# Reading a Nanobody Interface on Immunity Protein 50

The surface covered by this nanobody combined hydrophobic helix faces, loops rich in aromatic side chains and a small patch of positive charge. It belonged to immunity protein 50 of a polymorphic toxin system from Flavobacteriaceae. None of these binders was made or assayed, so every structure and binding effect is a prediction.

Target sequence: MQKSSSSLYRIRKTSWGIWVQISASVENSNQGDKISNNLFFEYKANTTHLTDVEIELLKEGLTWVSSIIEMKINTPTKITLNKIELNHCDYQVEGMFYGIAFWASEHFGFDLPEYQFNYDRKKNKYMFPDLDDKLKKLFTTLYMRSEQFSFK

Starting nanobody: QVQLQESGGGLVQPGGSLRLSCAASGFISSGYPMSWVRQAPGEGREWVSAIIWYIDKTYYADSVKGRFTIARDNVKNTLYLLMDSLKSDDTAVYYCARARRFRRTGTRFDIWGQGTQVTVSS

Co-folded model of the target and the binder:
């Protein structure tokens, strides 16, 4: 069972927004990165120049809804990310997390769990309290053990 | 192709101000740690400032703290360095750089701009 679909995750309450379009396919497979017991993830090299933080946010977004997805699948299932379309005028990395989860909600047919966000006008930024600690932890784990910058 | 292009350098008197710009193309720069680095004549490169926009962190070298401000305009995919209270010691070529990976003790920058000259005449 291989099916492809595309979903647009969009927030726009002001002149600033989040616009993330995800195209992905699903097939029976246990290859790729393990998300949960029967759920696996892979991204193709041609999907764009994603950072390690962005890739981990995609996986964490799927993890967030994985128990719901598991109720909809009966065999090992791989999600392959085929394409992400972004707009630098309307982008925050949190869009990776909620964008892939939203894609899954449309593809597998469920409502996203509730989550909170608000717009901080001083920062011109959407704030996602539920992700704040996760982002800081991901940065520390993946990129830096120290806040010192040096170069050679 | 992935590029960084600096502008806004020039000649300024001590105590003056300048705003440097770094336009990014071919990637969304808000997703990367971005830095300003400078090189004075006959000296090595000196890290100046960095921003990690997605976690609301900015960093400054002690030599510029309180005088320089790093900022972004995400709509324009552009990084800024606002330099106030300029001194002759600030004379240098200023580069913006994209950090690729921070695994151990230092930052690796994989994309550099060509630089913009800032000259503070004393």
């Amino acid at each position: 069972m291989q099916k492809s679909s595309s979903s647009l995750y969009r927030i726009r309450k002001t002149s600033w927004g989040i616009w993330v379009q995800i195209s992905a396919s699903v097939e029976n497979s246990n290859q790729g990165d393990k998300i949960s017991n029967n759920l696996f993830f892979e991204y193709k090299a041609n999907t764009t120049h994603l950072t390690d933080v962005e890739i981990e946010l995609l996986k964490e977004g799927l993890t967030w809804v994985s128990s719901i997805i598991e109720m909809k699948i009966n065999t090992p299932t791989k999600i392959t990310l085929n394409k992400i379309e972004l707009n630098h005028c309307d982008y925050q990395v949190e869009g990776m997390f909620y964008g892939i989860a939203f894609w899954a909600s449309e593809h597998f047919g469920f409502d996203l769990p509730e989550y909170q966000f608000n717009y901080d006008r001083k920062k011109n930024k959407y704030m996602f309290p539920d992700l704040d600690d996760k982002l800081k932890k991901l940065f520390t784990t993946l990129y830096m053990r120290s806040e010192q910058f040096s170069f050679k | 192709q992935v590029q960084l292009q600096e502008s806004g350098g020039g000649l300024v008197q001590p105590g003056g101000s300048l705003r440097l710009s770094c336009a990014a193309s071919g990637f969304i720069s808000s997703g990367y740690p971005m830095s300003w680095v400078r090189q004075a004549p006959g000296e090595g490169r000196e890290w100046v400032s960095a921003i990690i926009w997605y976690i609301d962190k900015t960093y400054y070298a002690d030599s510029v703290k309180g005088r320089f401000t790093i900022a972004r305009d995400n709509v324009k995919n552009t990084l800024y360095l606002l330099m106030d209270s300029l001194k002759s010691d600030d004379t240098a070529v200023y580069y913006c750089a994209r950090a690729r990976r921070f695994r151990r003790t230092g930052t690796r920058f994989d994309i550099w701009g060509q630089g913009t000259q800032v000259t503070v005449s004393s």

Numbering runs sequentially along each chain and follows no antibody scheme. The binder's CDR2 lay against target helix residues V53, V93, L135 and F139, and its D56 paired with target K123 and K125. CDR1 and nearby framework covered target W16, L86, H88 and Y91, while CDR3 and other framework residues met target Y143, F149 and F151.

Each mutant was compared with the parent sequence, meaning the best design up to that point. All swaps were in the binder.

## 1. I55→G

In CDR2, I55 rested against target L135 and F139. Swapping it for glycine was expected to reduce affinity, and the parent sequence was kept. The mutant could not be placed reliably on the target. Glycine probably left this hydrophobic helix face uncovered, and may also have loosened the loop.

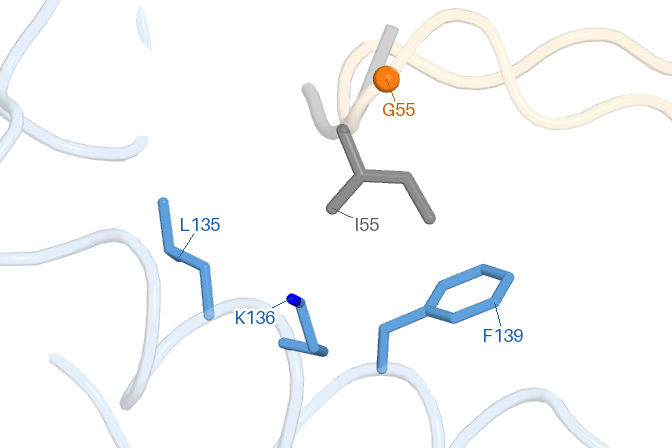
I55→G beside target L135, K136 and F139, with the old side chain in gray, the new residue in orange and target residues in blue. Dashes in these pictures mark polar contacts in a single prediction; the text follows the consensus of the predictions, so the two can differ.

## 2. G31→A

G31 in CDR1 only grazed target T51, E54 and V93. Alanine here was expected to enhance affinity greatly, and the mutant became the parent sequence. A31 kept those light contacts and brushed target Y91, while binder F102 gained packing against target F139. The methyl group may have filled a small gap or steadied the backbone.

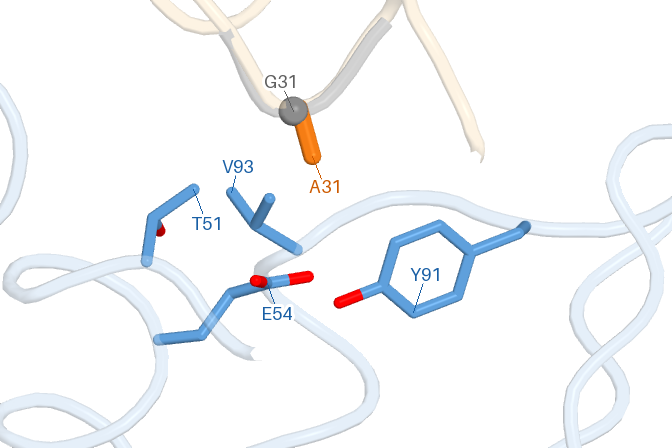
G31→A among target T51, E54, Y91 and V93.

## 3. R101→Q

The CDR3 residue R101 formed a salt bridge with target D52. Its replacement by glutamine was expected to reduce affinity sharply, so the parent sequence stood. Q101 made only glancing contact with target Y143. Binder Y54 also lost target F139, and binder V75 lost its backbone hydrogen bond to target H88. In this sequence context, the cost may have come from these losses together.

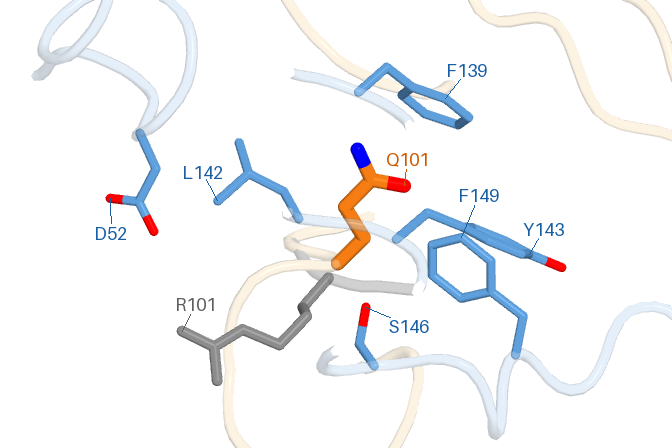
R101→Q with target D52, L142, Y143 and their neighbors.

## 4. F109→G

F109, late in CDR3, leaned on target F151. Glycine was expected to leave affinity about the same, and the swap was not carried forward. G109 had no lasting contact, binder P33 gained packing with target Y143, and the bridge from binder R101 to target D52 disappeared. Either the ring contributed little or the new packing may have offset the losses.

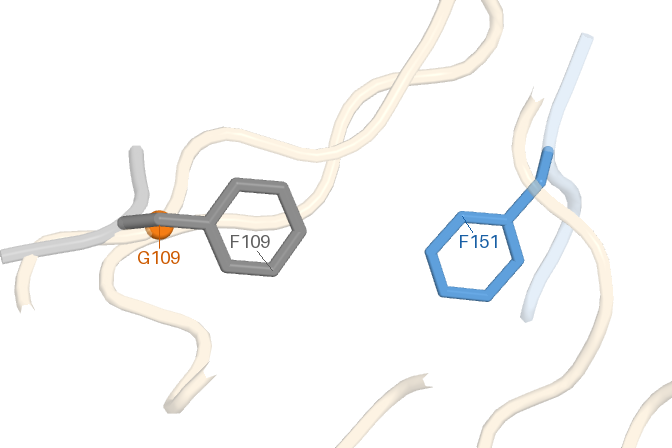
F109→G next to target F151.

## 5. I52→Y

I52 in CDR2 sat against target F139. With tyrosine there, affinity was expected to fall steeply, and the mutant was set aside. No dependable binding arrangement emerged. A plausible reason is that the space beside target F139 suited a compact branched side chain and could not take a long aromatic one.

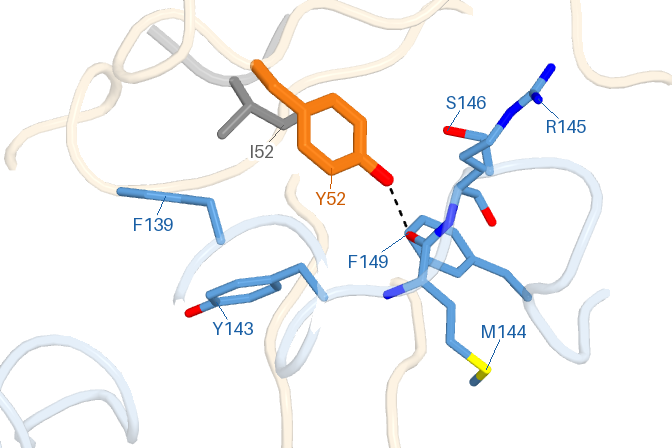
I52→Y near target F139, Y143, M144 and F149.

## 6. S30→I

S30 in CDR1 lightly touched target Y91. The swap to isoleucine was expected to reduce affinity greatly and was dropped. I30 did pack against target Y91, and binder A31, P33 and Y54 gained contacts. However, binder W53 lost both target Q92 and its backbone hydrogen bond to target K125, while binder Y54 left target V53. The local gain apparently came at the expense of CDR2's fit.

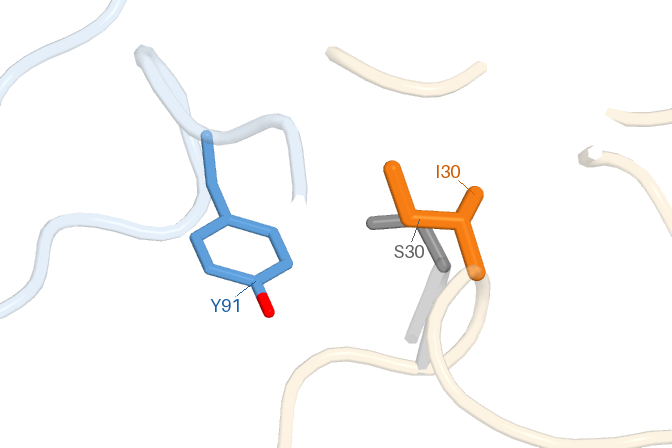
S30→I beside target Y91.

## 7. A31→Y

A31 made light contact with target T51, E54, Y91 and V93. Tyrosine was expected to reduce affinity by a wide margin, so alanine stayed. The mutant's position on the target was uncertain. Taken together, glycine, alanine and tyrosine suggested a recess with room for a methyl group but not for a ring.

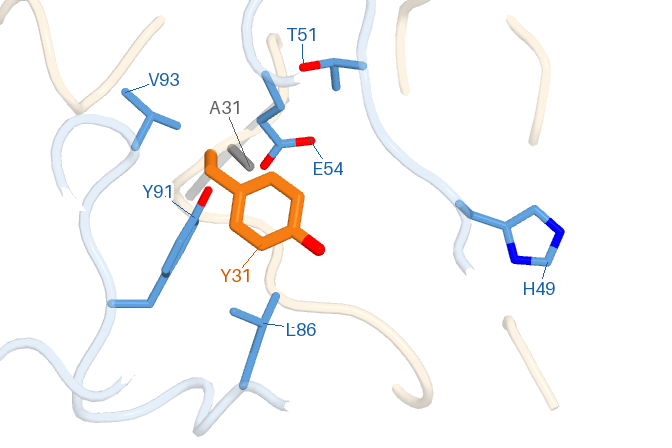
A31→Y amid target residues including T51, E54, Y91 and V93.

## 8. W53→Y

W53 in CDR2 lay against target Q92 and K125 and made a backbone hydrogen bond to the latter. Tyrosine was expected to reduce affinity, and tryptophan was retained. Y53 preserved both interactions with target K125 but no longer packed against target Q92. The broader indole ring probably spanned the two residues better.

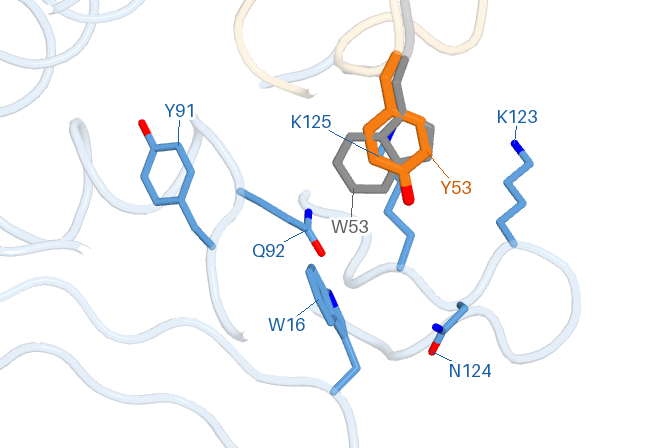
W53→Y with target Q92, K125 and surrounding residues.

## 9. I28→W + R101→S + R103→I

Binder I28 nestled against target L86, H88 and Y91. In CDR3, R101 paired with target D52 and R103 skimmed target Y143. Together the swaps were expected to reduce affinity severely, and none was kept. The modelled complex was too uncertain to interpret. Crowding by tryptophan or the loss of two charges could have mattered, but their effects could not be separated.

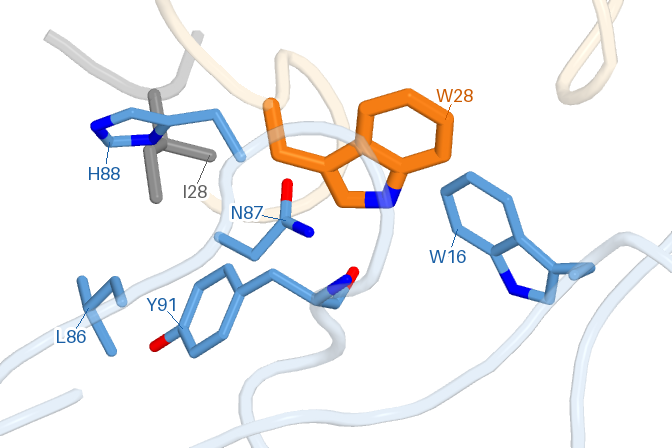
I28→W near target W16, L86, N87, H88 and Y91.

## 10. A99→V + R101→Q + T105→G

Of these CDR3 residues, only R101 had a steady partner, target D52. The combination was expected to enhance affinity, and all three swaps entered the parent sequence. Binder V99 and P33 now packed against target Y143, and G105 brushed target S150. Binder Q101 had no stable contact, and Y54 lost target F139.

R101→Q alone had fared much worse in mutant 3, so its companions seemed to change what the loop needed. Better burial of target Y143 or added flexibility may have helped, but neither companion was tried alone.

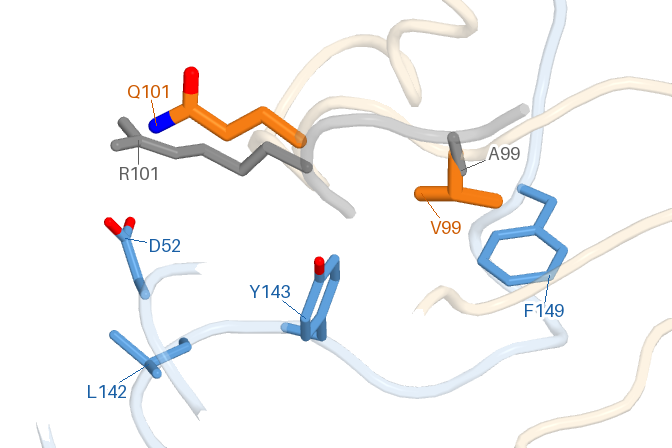
R101→Q and A99→V with target D52, L142, Y143 and F149.

## 11. R108→E

R108 in CDR3 had no persistent contact with the target. Reversing its charge was expected to enhance affinity, and E108 joined the parent sequence. The glutamate had no steady partner on the target either. Elsewhere, binder Q101 gained a hydrogen bond to the backbone of target L142, and binder R104 formed a salt bridge with target E147. The effect was probably indirect, through the shape or charge balance of this arginine-rich loop.

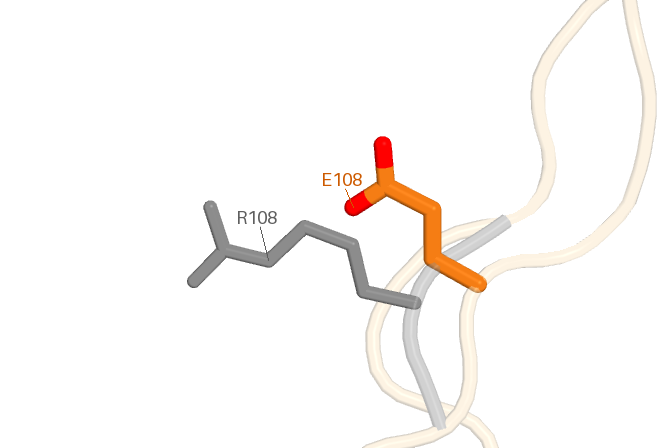
R108→E, with no target residue near enough to be drawn.

## 12. P33→F

P33 in CDR1 pressed against target Y143. Phenylalanine was expected to reduce affinity strongly, so proline remained. The mutant found no convincing placement. The larger ring may have crowded target Y143, and the loop may also have depended on proline's rigid backbone.

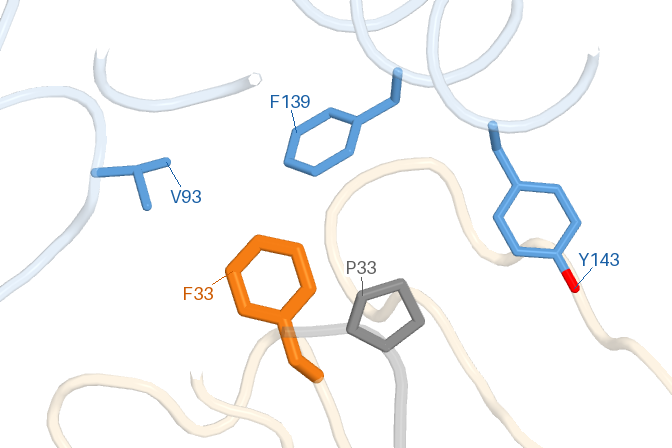
P33→F beside target V93, F139 and Y143.

## 13. P33→V + I52→F + Q101→Y

Binder P33 touched target Y143, and I52 touched target F139. Binder Q101 lay along target Y143 and R145 while hydrogen bonding to the backbone of target L142. A large reduction in affinity was expected from these swaps, and the parent sequence was unchanged. No trustworthy contacts could be read. Two added rings may have overfilled this region, although no single swap could be blamed.

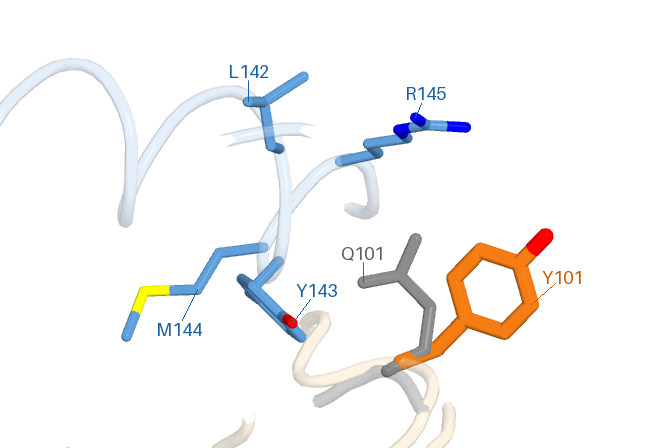
Q101→Y, with the mutant laid onto the earlier design's pose, near target L142, Y143, M144 and R145.

## 14. Y32→D + I52→T + I55→R

Binder Y32 contacted target T51, I52 met target F139, and I55 covered target L135, K136 and F139. This mutant was expected to have greatly reduced affinity and was discarded. Its binding geometry was unresolved. All three swaps put more polar groups at packing positions, and the arginine might have been repelled by target K136, but the individual costs were unknown.

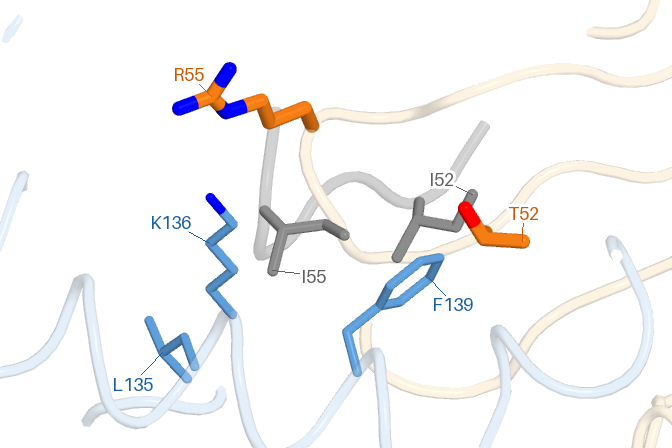
I55→R and I52→T with target L135, K136 and F139.

## 15. I52→F

Here I52, the neighbor of target F139, was the only residue swapped. Phenylalanine was expected to reduce affinity substantially, and isoleucine stayed. F52 packed against target M144 and F149 instead, and the binder shifted. Its V37, W47 and F109 gained contacts with target F149 or F151, but its Y54, I55 and Y59 lost target V53, L135 and F151, respectively. As with tyrosine, the ring seemed too bulky for the original fit.

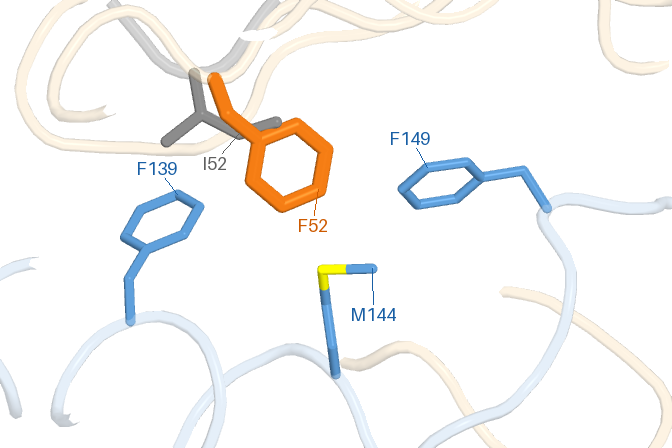
I52→F among target F139, M144 and F149.

## 16. I55→E

I55 lay across target L135, K136 and F139. Glutamate was expected to reduce affinity drastically and was not adopted. The nanobody took up a different position, in which E55 had no steady contact. Although target K136 offered an opposite charge, this result and the glycine swap both suggested that the site called for hydrophobic packing.

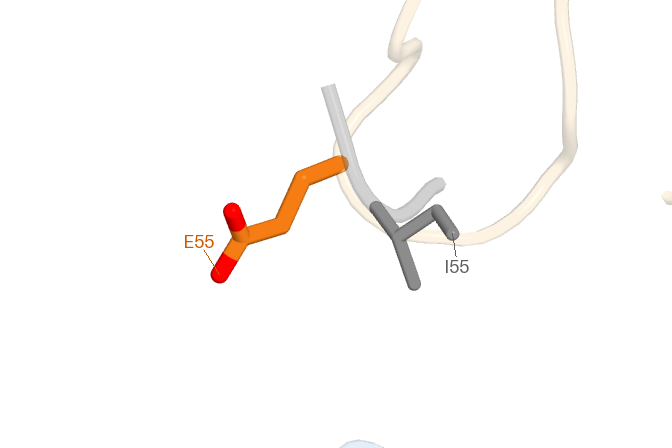
I55→E, with the old binder laid onto the new pose and no target residue close enough to be drawn.

## 17. W53→P + Q101→R + R103→L

Binder W53 engaged target Q92 and K125; binder Q101 engaged target L142, Y143 and R145; and binder R103 just reached target S150. The three swaps were expected to reduce affinity heavily, leaving the parent sequence in place. No reliable complex was obtained. Proline lacks both the indole ring and a backbone NH, so it may have disrupted CDR2, but the CDR3 swaps could also have contributed.

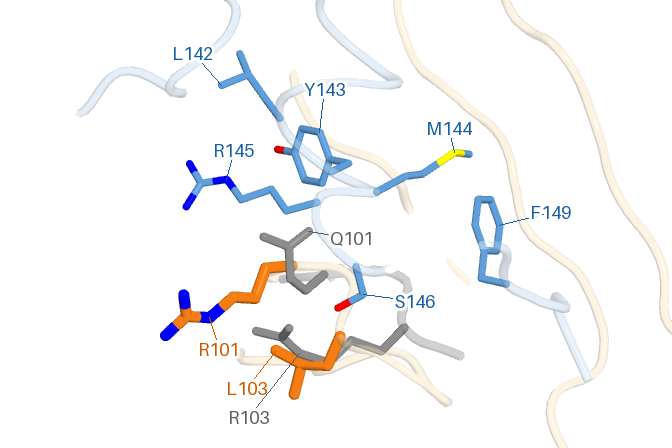
Q101→R and R103→L, with the mutant laid onto the earlier design's pose, near target L142, Y143, R145 and F149.

## The best design and what the target favored

The best design was mutant 11, carrying G31→A + A99→V + R101→Q + T105→G + R108→E. Its interface was modelled with confidence, and its predicted affinity was far better than that of the starting nanobody.

Final sequence: QVQLQESGGGLVQPGGSLRLSCAASGFISSAYPMSWVRQAPGEGREWVSAIIWYIDKTYYADSVKGRFTIARDNVKNTLYLLMDSLKSDDTAVYYCARVRQFRRGGTEFDIWGQGTQVTVSS

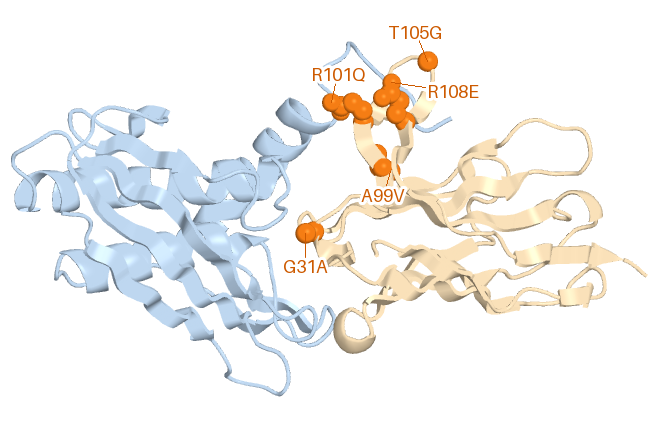
The whole final complex, with the target in pale blue, the binder in pale orange and side chains that differ from the start as orange spheres.

The predictions favored a closely fitted CDR2. Isoleucines at binder positions 52 and 55 covered the helix around target F139, and a broad tryptophan at 53 spanned target Q92 and K125. Binder Y54 and D56 added packing and salt bridges, and framework N74, V75 and N77 met target W16 or H88, although these five were never varied.

In CDR1, the models preferred small or compact residues: serine at 30, alanine at 31 and proline at 33. In CDR3, they favored V99, Q101 and G105 as a set, with glutamate at 108. That loop set Q101 and the aromatic F102 against target Y143 and paired R104 with target E147, while the ring of binder F109 had appeared dispensable when removed.

The predictions argued against aromatic rings at binder positions 31, 33 and 52, isoleucine at 30, and glycine or charge at 55. They favored modest additions that preserved the fit of CDR2 over new contacts gained by displacing it.